# Mutating a minibinder against a tetracycline repressor-like domain

The target was a tetracycline repressor-like C-terminal domain-containing protein from Erythrobacteraceae, possibly just one domain of it.

Target sequence: MSEKDIDQMRSRFAREAMALMERTGEEVTRTRLAAEFKIARARIEAVFPEESDLLEAITAEWFAPKIAVMDEVMASGLPPRRKMYEFFARRFVLLRQNFEEDPATFRLYVEMGERYFEYAQSYIDLGDHYLCELIAEAQADGHLTGMDVDFARSVINQMVLCYIQPYLIAMIGERLSEDKLAHIVDAIFDGLDAKDGGAGGSSQLQGV

Starting binder, 67 residues: MLRYLIKTMFRNKEGAEAKADFLRYMAKKEGLSEEKQERIDELADRIEDASLDELQDIADEVIEVFS

Here is the predicted structure of the unmutated complex.
Amino acid sequence: MSEKDIDQMRSRFAREAMALMERTGEEVTRTRLAAEFKIARARIEAVFPEESDLLEAITAEWFAPKIAVMDEVMASGLPPRRKMYEFFARRFVLLRQNFEEDPATFRLYVEMGERYFEYAQSYIDLGDHYLCELIAEAQADGHLTGMDVDFARSVINQMVLCYIQPYLIAMIGERLSEDKLAHIVDAIFDGLDAKDGGAGGSSQLQGV
Amino acid sequence: MLRYLIKTMFRNKEGAEAKADFLRYMAKKEGLSEEKQERIDELADRIEDASLDELQDIADEVIEVFS
Repeated sequence: MSEKDIDQMRSRFAREAMALMERTGEEVTRTRLAAEFKIARARIEAVFPEESDLLEAITAEWFAPKIAVMDEVMASGLPPRRKMYEFFARRFVLLRQNFEEDPATFRLYVEMGERYFEYAQSYIDLGDHYLCELIAEAQADGHLTGMDVDFARSVINQMVLCYIQPYLIAMIGERLSEDKLAHIVDAIFDGLDAKDGGAGGSSQLQGV
Repeated sequence: MLRYLIKTMFRNKEGAEAKADFLRYMAKKEGLSEEKQERIDELADRIEDASLDELQDIADEVIEVFS
């Protein structure tokens, strides 16, 4: 089999496995996948030598729409404030919809991402890099200018954590909304870089 | 694994400049040699003008540099 043929079958089998997971509510093994779709065991094992290869492929397919959304936002000509809002909001809407349509399967995908941390970490690294670029755009437009980009990224991620962490969406999603997220982004742009934490009211804290 | 993320990223051309910058960022983060970082820079420069087929070829070369 050519490498192109293996790549095509990898994507097809991962999507078939996702369909099976969605019907059964359980993680899929190579054996169950082969039996369900009447696929030769040798072919399944050639594409996925280990069970972890199948689970990694499923995880990659689950994240692919979220990556596509980030790419669309990064390619947009939106003003920095709206662009940052869309960067978080569009993924939040996708994740909330995934959870509301099938909570059990959503939890399976979240659990798989936790076990196969290297792929989830690569996805997180991509999102963090894109956020740093959005912060740099905001700085060029006159916002967040008193902050180190990586520090700002860390603070912003913590401020929006409930909107980007799938586990938290599953736990408290009914308390989350696009309107609340918009208020958080406004707070970021209007005042994040000038905070003293309430310590003295009029006292001035130099960058930290 | 980073290879699968890269394959996913290059399914389309949207955000080509940001994708190129991500590759440069990852080359430094992973501690690649100066020679490998220069190779990543060359590959990243090609992304904006690449066709979809060329993007997959570029992705394969990038993955090999990181391997």

The site lay across several target helices. It combined nonpolar and aromatic side chains (I67, M74, Y119, L126, H129, Y130) with many acidic ones (D7, D53, E56, E61, D71, D125, E133). The binder met it with its N-terminus, its first two helices and the loop between them. All structures and binding effects described here were computed, and none was measured.

## The N-terminus, the connecting loop and helix 2

The first variant, M1F/K19R/K29F, was expected to hurt binding severely. Binder M1 had rested against target E56, while K19 and K29 in helix 2 had formed salt bridges with target D71 and D125. Phenylalanine cannot replace such a charge pair, but the variant had no reliable placement on the target, so the responsible mutation was unclear.

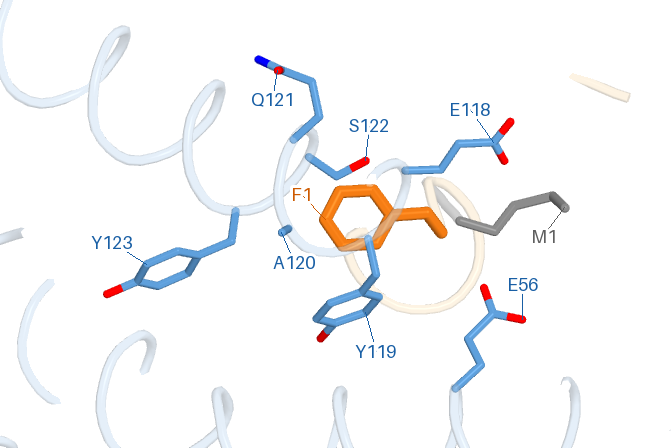
M1F, laid onto the earlier design's pose near target E56, Y119 and S122, with the old side chain gray, the new one orange and target residues blue. The close-ups each come from a single predicted structure, whose polar contacts are dashed; the discussion ignores those that don't recur across predictions.

G15D alone was also expected to hurt greatly, and it left the binding mode uncertain. The binder's loop glycine had just grazed target D71 and A75. Aspartate probably brought unwelcome bulk and negative charge beside D71, or restricted a backbone that needed glycine's flexibility.

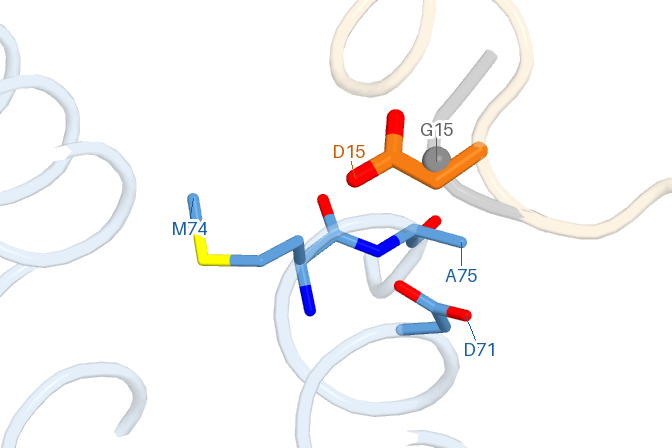
G15D beside target D71, M74 and A75.

For F22N, the predicted harm was again large. The binder's phenylalanine in helix 2 had lain against target D125, L126 and H129, with a backbone hydrogen bond to H129. The variant could not be placed with confidence, which suggested that a small, polar side chain could not replace the ring's broad nonpolar surface.

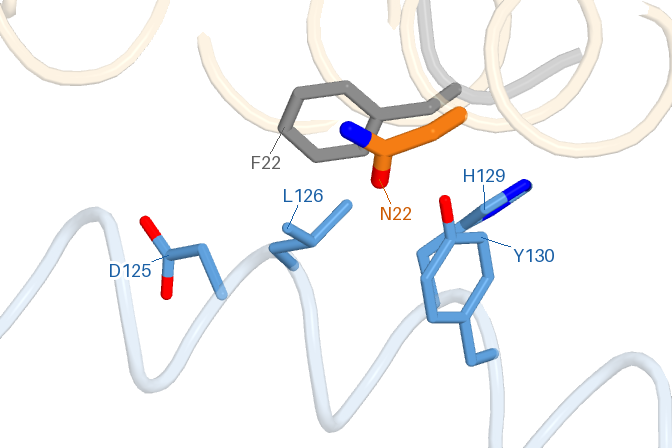
F22N among target D125, L126, H129 and Y130.

L2Y/G15F/D21K was expected to hurt heavily. Binder L2 had only brushed target S122, and D21 had sat near the like charge of target E133. Lysine might have relieved that repulsion, but no dependable pose emerged to show it. Crowding where the binder's G15 had been was one possible cause.

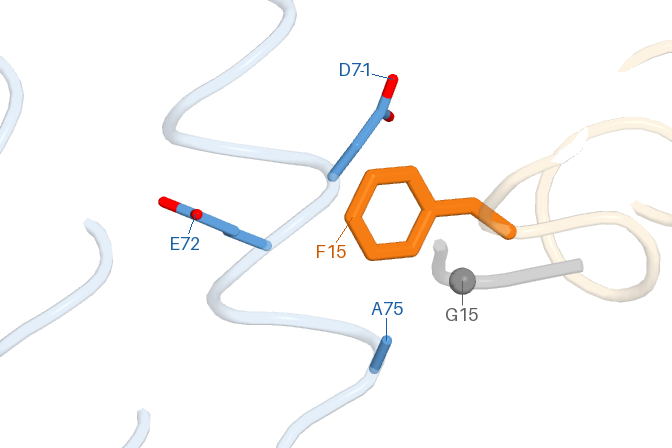
G15F near target D71, E72 and A75.

## Helix 1 and the polar contacts around the site

Y4H/D21E/K29R was expected to make little difference. Binder Y4 in helix 1 had hydrogen-bonded to target R10 and lain against R10, E56 and Y119, whereas histidine leaned on A60. The binder's E21 made glancing contact with target H129 and E133, and R29 preserved the salt bridge to D125. The starting design remained the running best.

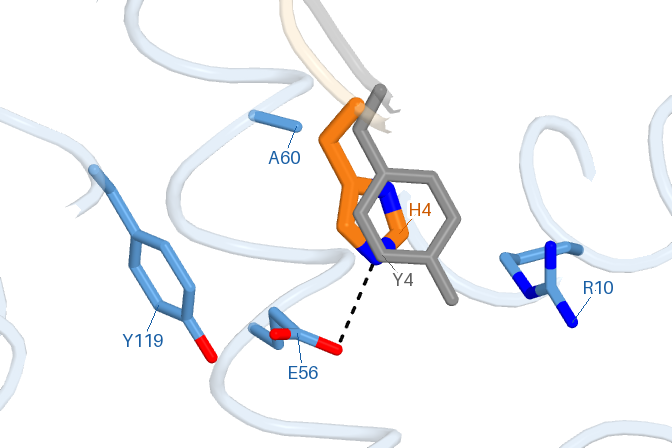
Y4H with target R10, E56, A60 and Y119.

A large loss was predicted for E14K/A18I/K29N. Binder E14 had touched target D71 and E72, A18 had nestled against M74 and Y130, and K29 had paired with D125. With no trustworthy pose, the cause stayed open, although neutral asparagine could not have kept that salt bridge.

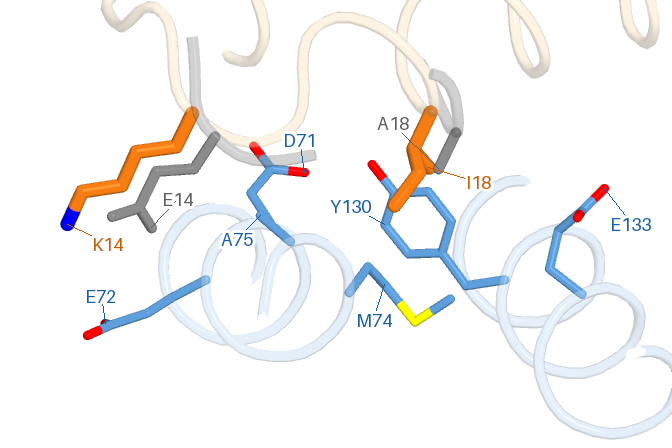
A18I and E14K near target D71, E72, M74 and Y130.

L2F/R11K/Y25I was expected to hurt, though less drastically. The binder's loop residue R11 had formed a salt bridge with target E61, and Y25 had covered H129. Lysine retained the charge and isoleucine removed the ring, but the placement was too uncertain to separate their effects from that of F2.

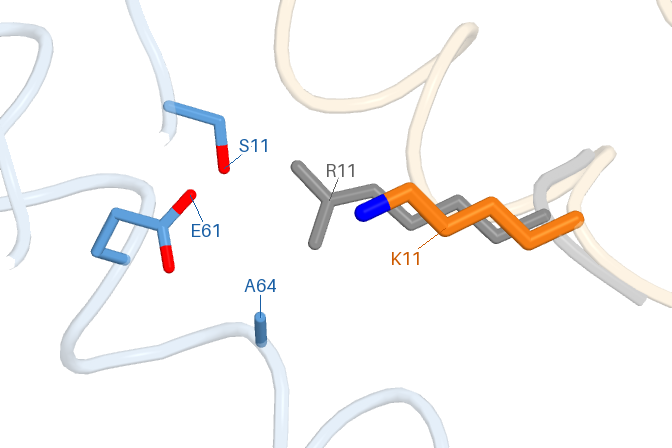
R11K near target S11, E61 and A64.

## Positions 2, 4 and 18 and their neighbors

L2N was expected to help greatly and became the running best. Where leucine had hardly met the target, the binder's asparagine hydrogen-bonded to target E56, lay against Y119 and made a backbone hydrogen bond with S122. Its small amide, able to donate and accept hydrogen bonds, probably anchored the N-terminal loop. Binder L5 also gained contact with target Y123 and lost L126, while A18 slipped away from M74.

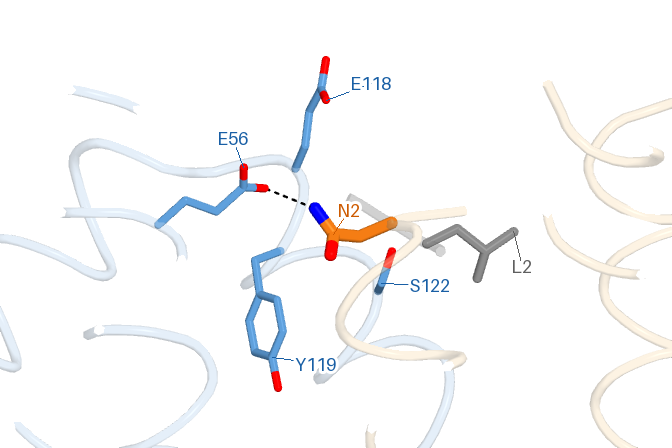
L2N among target E56, E118, Y119 and S122.

On that background, Y4H/R11M/F22Y was expected to hurt badly. Binder H4 hydrogen-bonded to target R10 but did not reach Y119. Methionine gave up the hydrogen bond and salt bridge that binder R11 had made with target S11 and E61, and Y22 lost contact with D125. Since Y4H had appeared in a neutral variant, the other mutations were likelier causes.

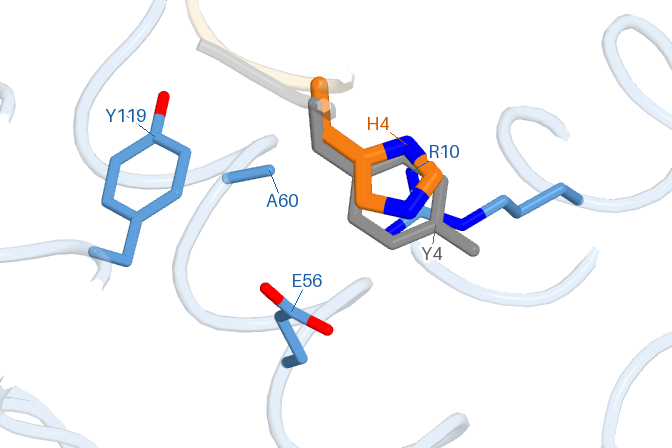
Y4H beside target R10, E56, A60 and Y119.

M9V/A18R/E30K was expected to help, and all three mutations were carried forward. Binder A18 had touched only target Y130. Arginine extended along M74, Y130 and E133 and hydrogen-bonded to the M74 backbone, a plausible fit for a long side chain with a positive tip. The binder's position 9 traded target L126 for I67, and K30 came lightly against Q121 and D125, where glutamate had made no lasting contact. R18 showed the clearest new interactions, but no variant isolated it.

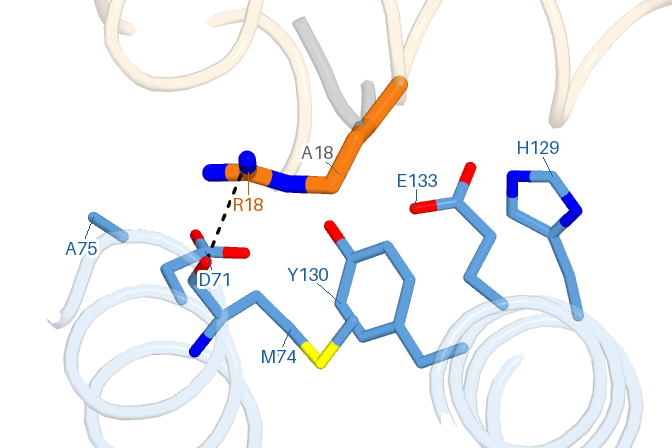
A18R with target M74, H129, Y130 and E133.

With N2M/Y4E/F22H, the expected effect was strongly harmful. Binder N2 had by then been hydrogen-bonding to the backbone of target E56 and Y119, and methionine kept only a faint touch on S122. Binder E4 gained a salt bridge with target R10, while H22 hydrogen-bonded to H129 but left D125. These new polar contacts apparently could not offset the losses.

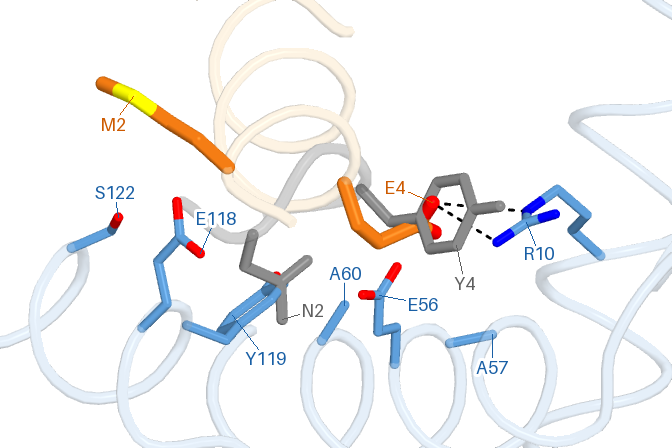
Y4E and N2M near target R10, E56, Y119 and S122.

## The surface around target L126

V9M/M26K/S51D was expected to help and gave the next running best. Back at binder position 9, methionine kept valine's contact with target I67 and also reached S122 and L126. Binder M26 had lacked a stable partner, whereas lysine hydrogen-bonded to target S122 and formed a salt bridge with D125. Position 51 stayed clear of the target before and after. Fuller packing and better charge pairing could both have contributed.

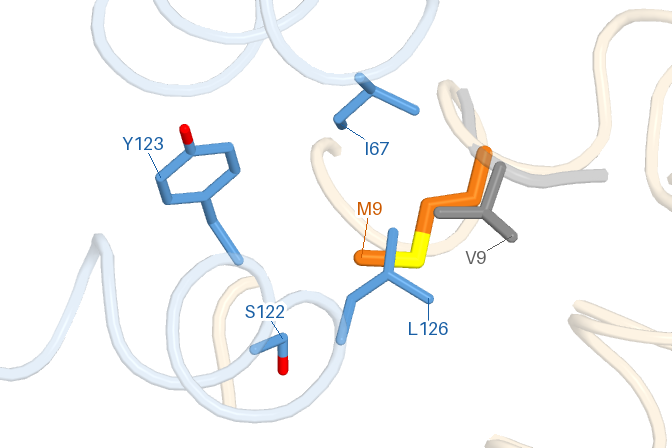
V9M among target I67, S122, Y123 and L126.

R18Q/K19P/F22Y was expected to hurt considerably, and the binder shifted on the site. Its Q18 retained the hydrogen bond to the target's M74 backbone but lost the salt bridge that arginine had by then formed with E133. Proline removed binder K19's bridge to target D71 and may have strained helix 2. Binder Y22 hydrogen-bonded to target D125 but lost the backbone bond to H129.

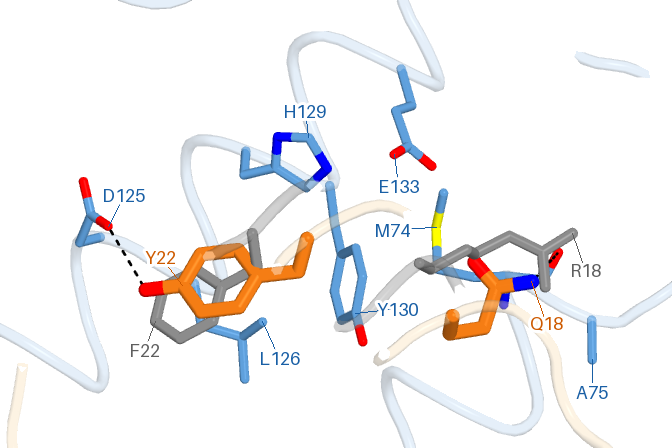
R18Q and F22Y with target M74, D125, L126, H129 and E133.

The prediction for N2F/R18K/F22W was likewise a steep loss, with no credible pose. Phenylalanine lacked the amide with which binder N2 had held target E56 and Y119. Lysine offered less hydrogen-bonding capacity than binder R18, and tryptophan may have been too large for the space by target L126 and H129.

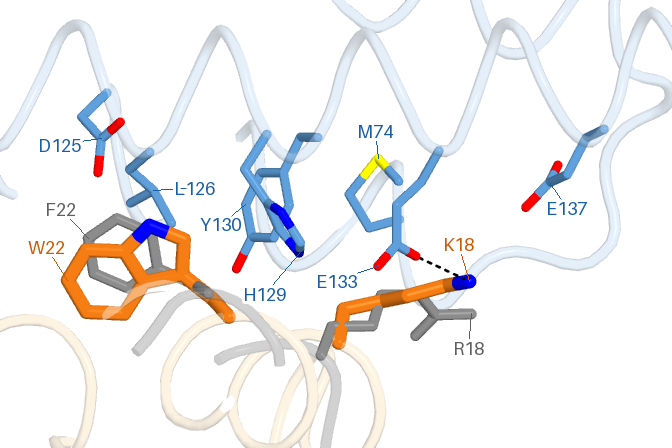
R18K and F22W near target M74, L126, H129 and E133.

Y4E/L5F/F22K was expected to hurt sharply. Binder Y4 had lain along target R10, D53, E56 and A57, hydrogen-bonding to D53, and L5 had fitted among A60, A120, S122 and Y123. No firm placement was found. An acid near D53 and E56, a bulkier residue at position 5 and the loss of the binder's F22 ring were all plausible causes.

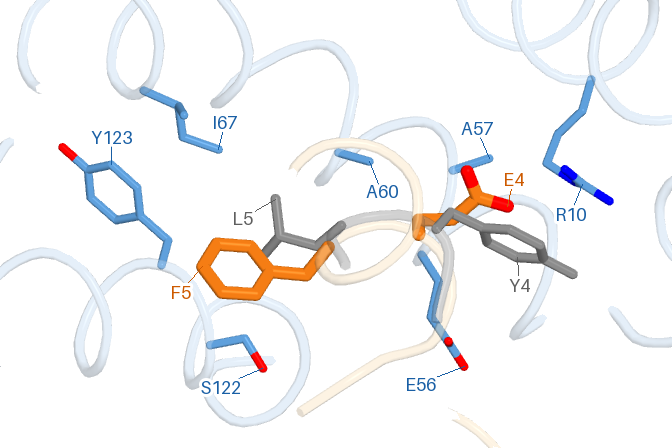
L5F and Y4E, laid onto the earlier design's pose near target R10, E56, A60 and Y123.

## What the target wants from a binder

The best design overall carried L2N/A18R/M26K/E30K/S51D. It was predicted to bind far better than the start, with a confidently modelled interface.

Final binder: MNRYLIKTMFRNKEGAERKADFLRYKAKKKGLSEEKQERIDELADRIEDADLDELQDIADEVIEVFS

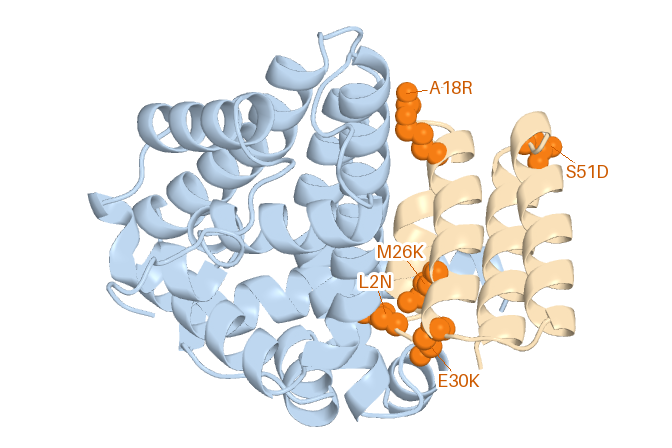
The final complex, with the target pale blue, the binder pale orange and side chains that differ from the start as orange spheres.

The predictions favored a small hydrogen-bonding amide at binder position 2, facing target E56 and Y119, and phenylalanine at position 22, against L126 and H129. Single mutations supported both choices, and every variant that replaced F22 fared much worse, even with another aromatic residue. Binder Y4, L5, T8, M9 and Y25 supplied the remaining packing.

Around that core, the predictions favored positive side chains facing the target's acids: binder K7 with D7, R18 with E133, K19 with D71, K26 with D125, and K29 with D125 and D128. Support for these pairs was less direct, as it came from modelled contacts and combined mutations. The changes to avoid were replacing the binder's N2 or F22, putting an acid or probably anything bulky at G15, and, more tentatively, removing the charges that paired with the target's acidic surface.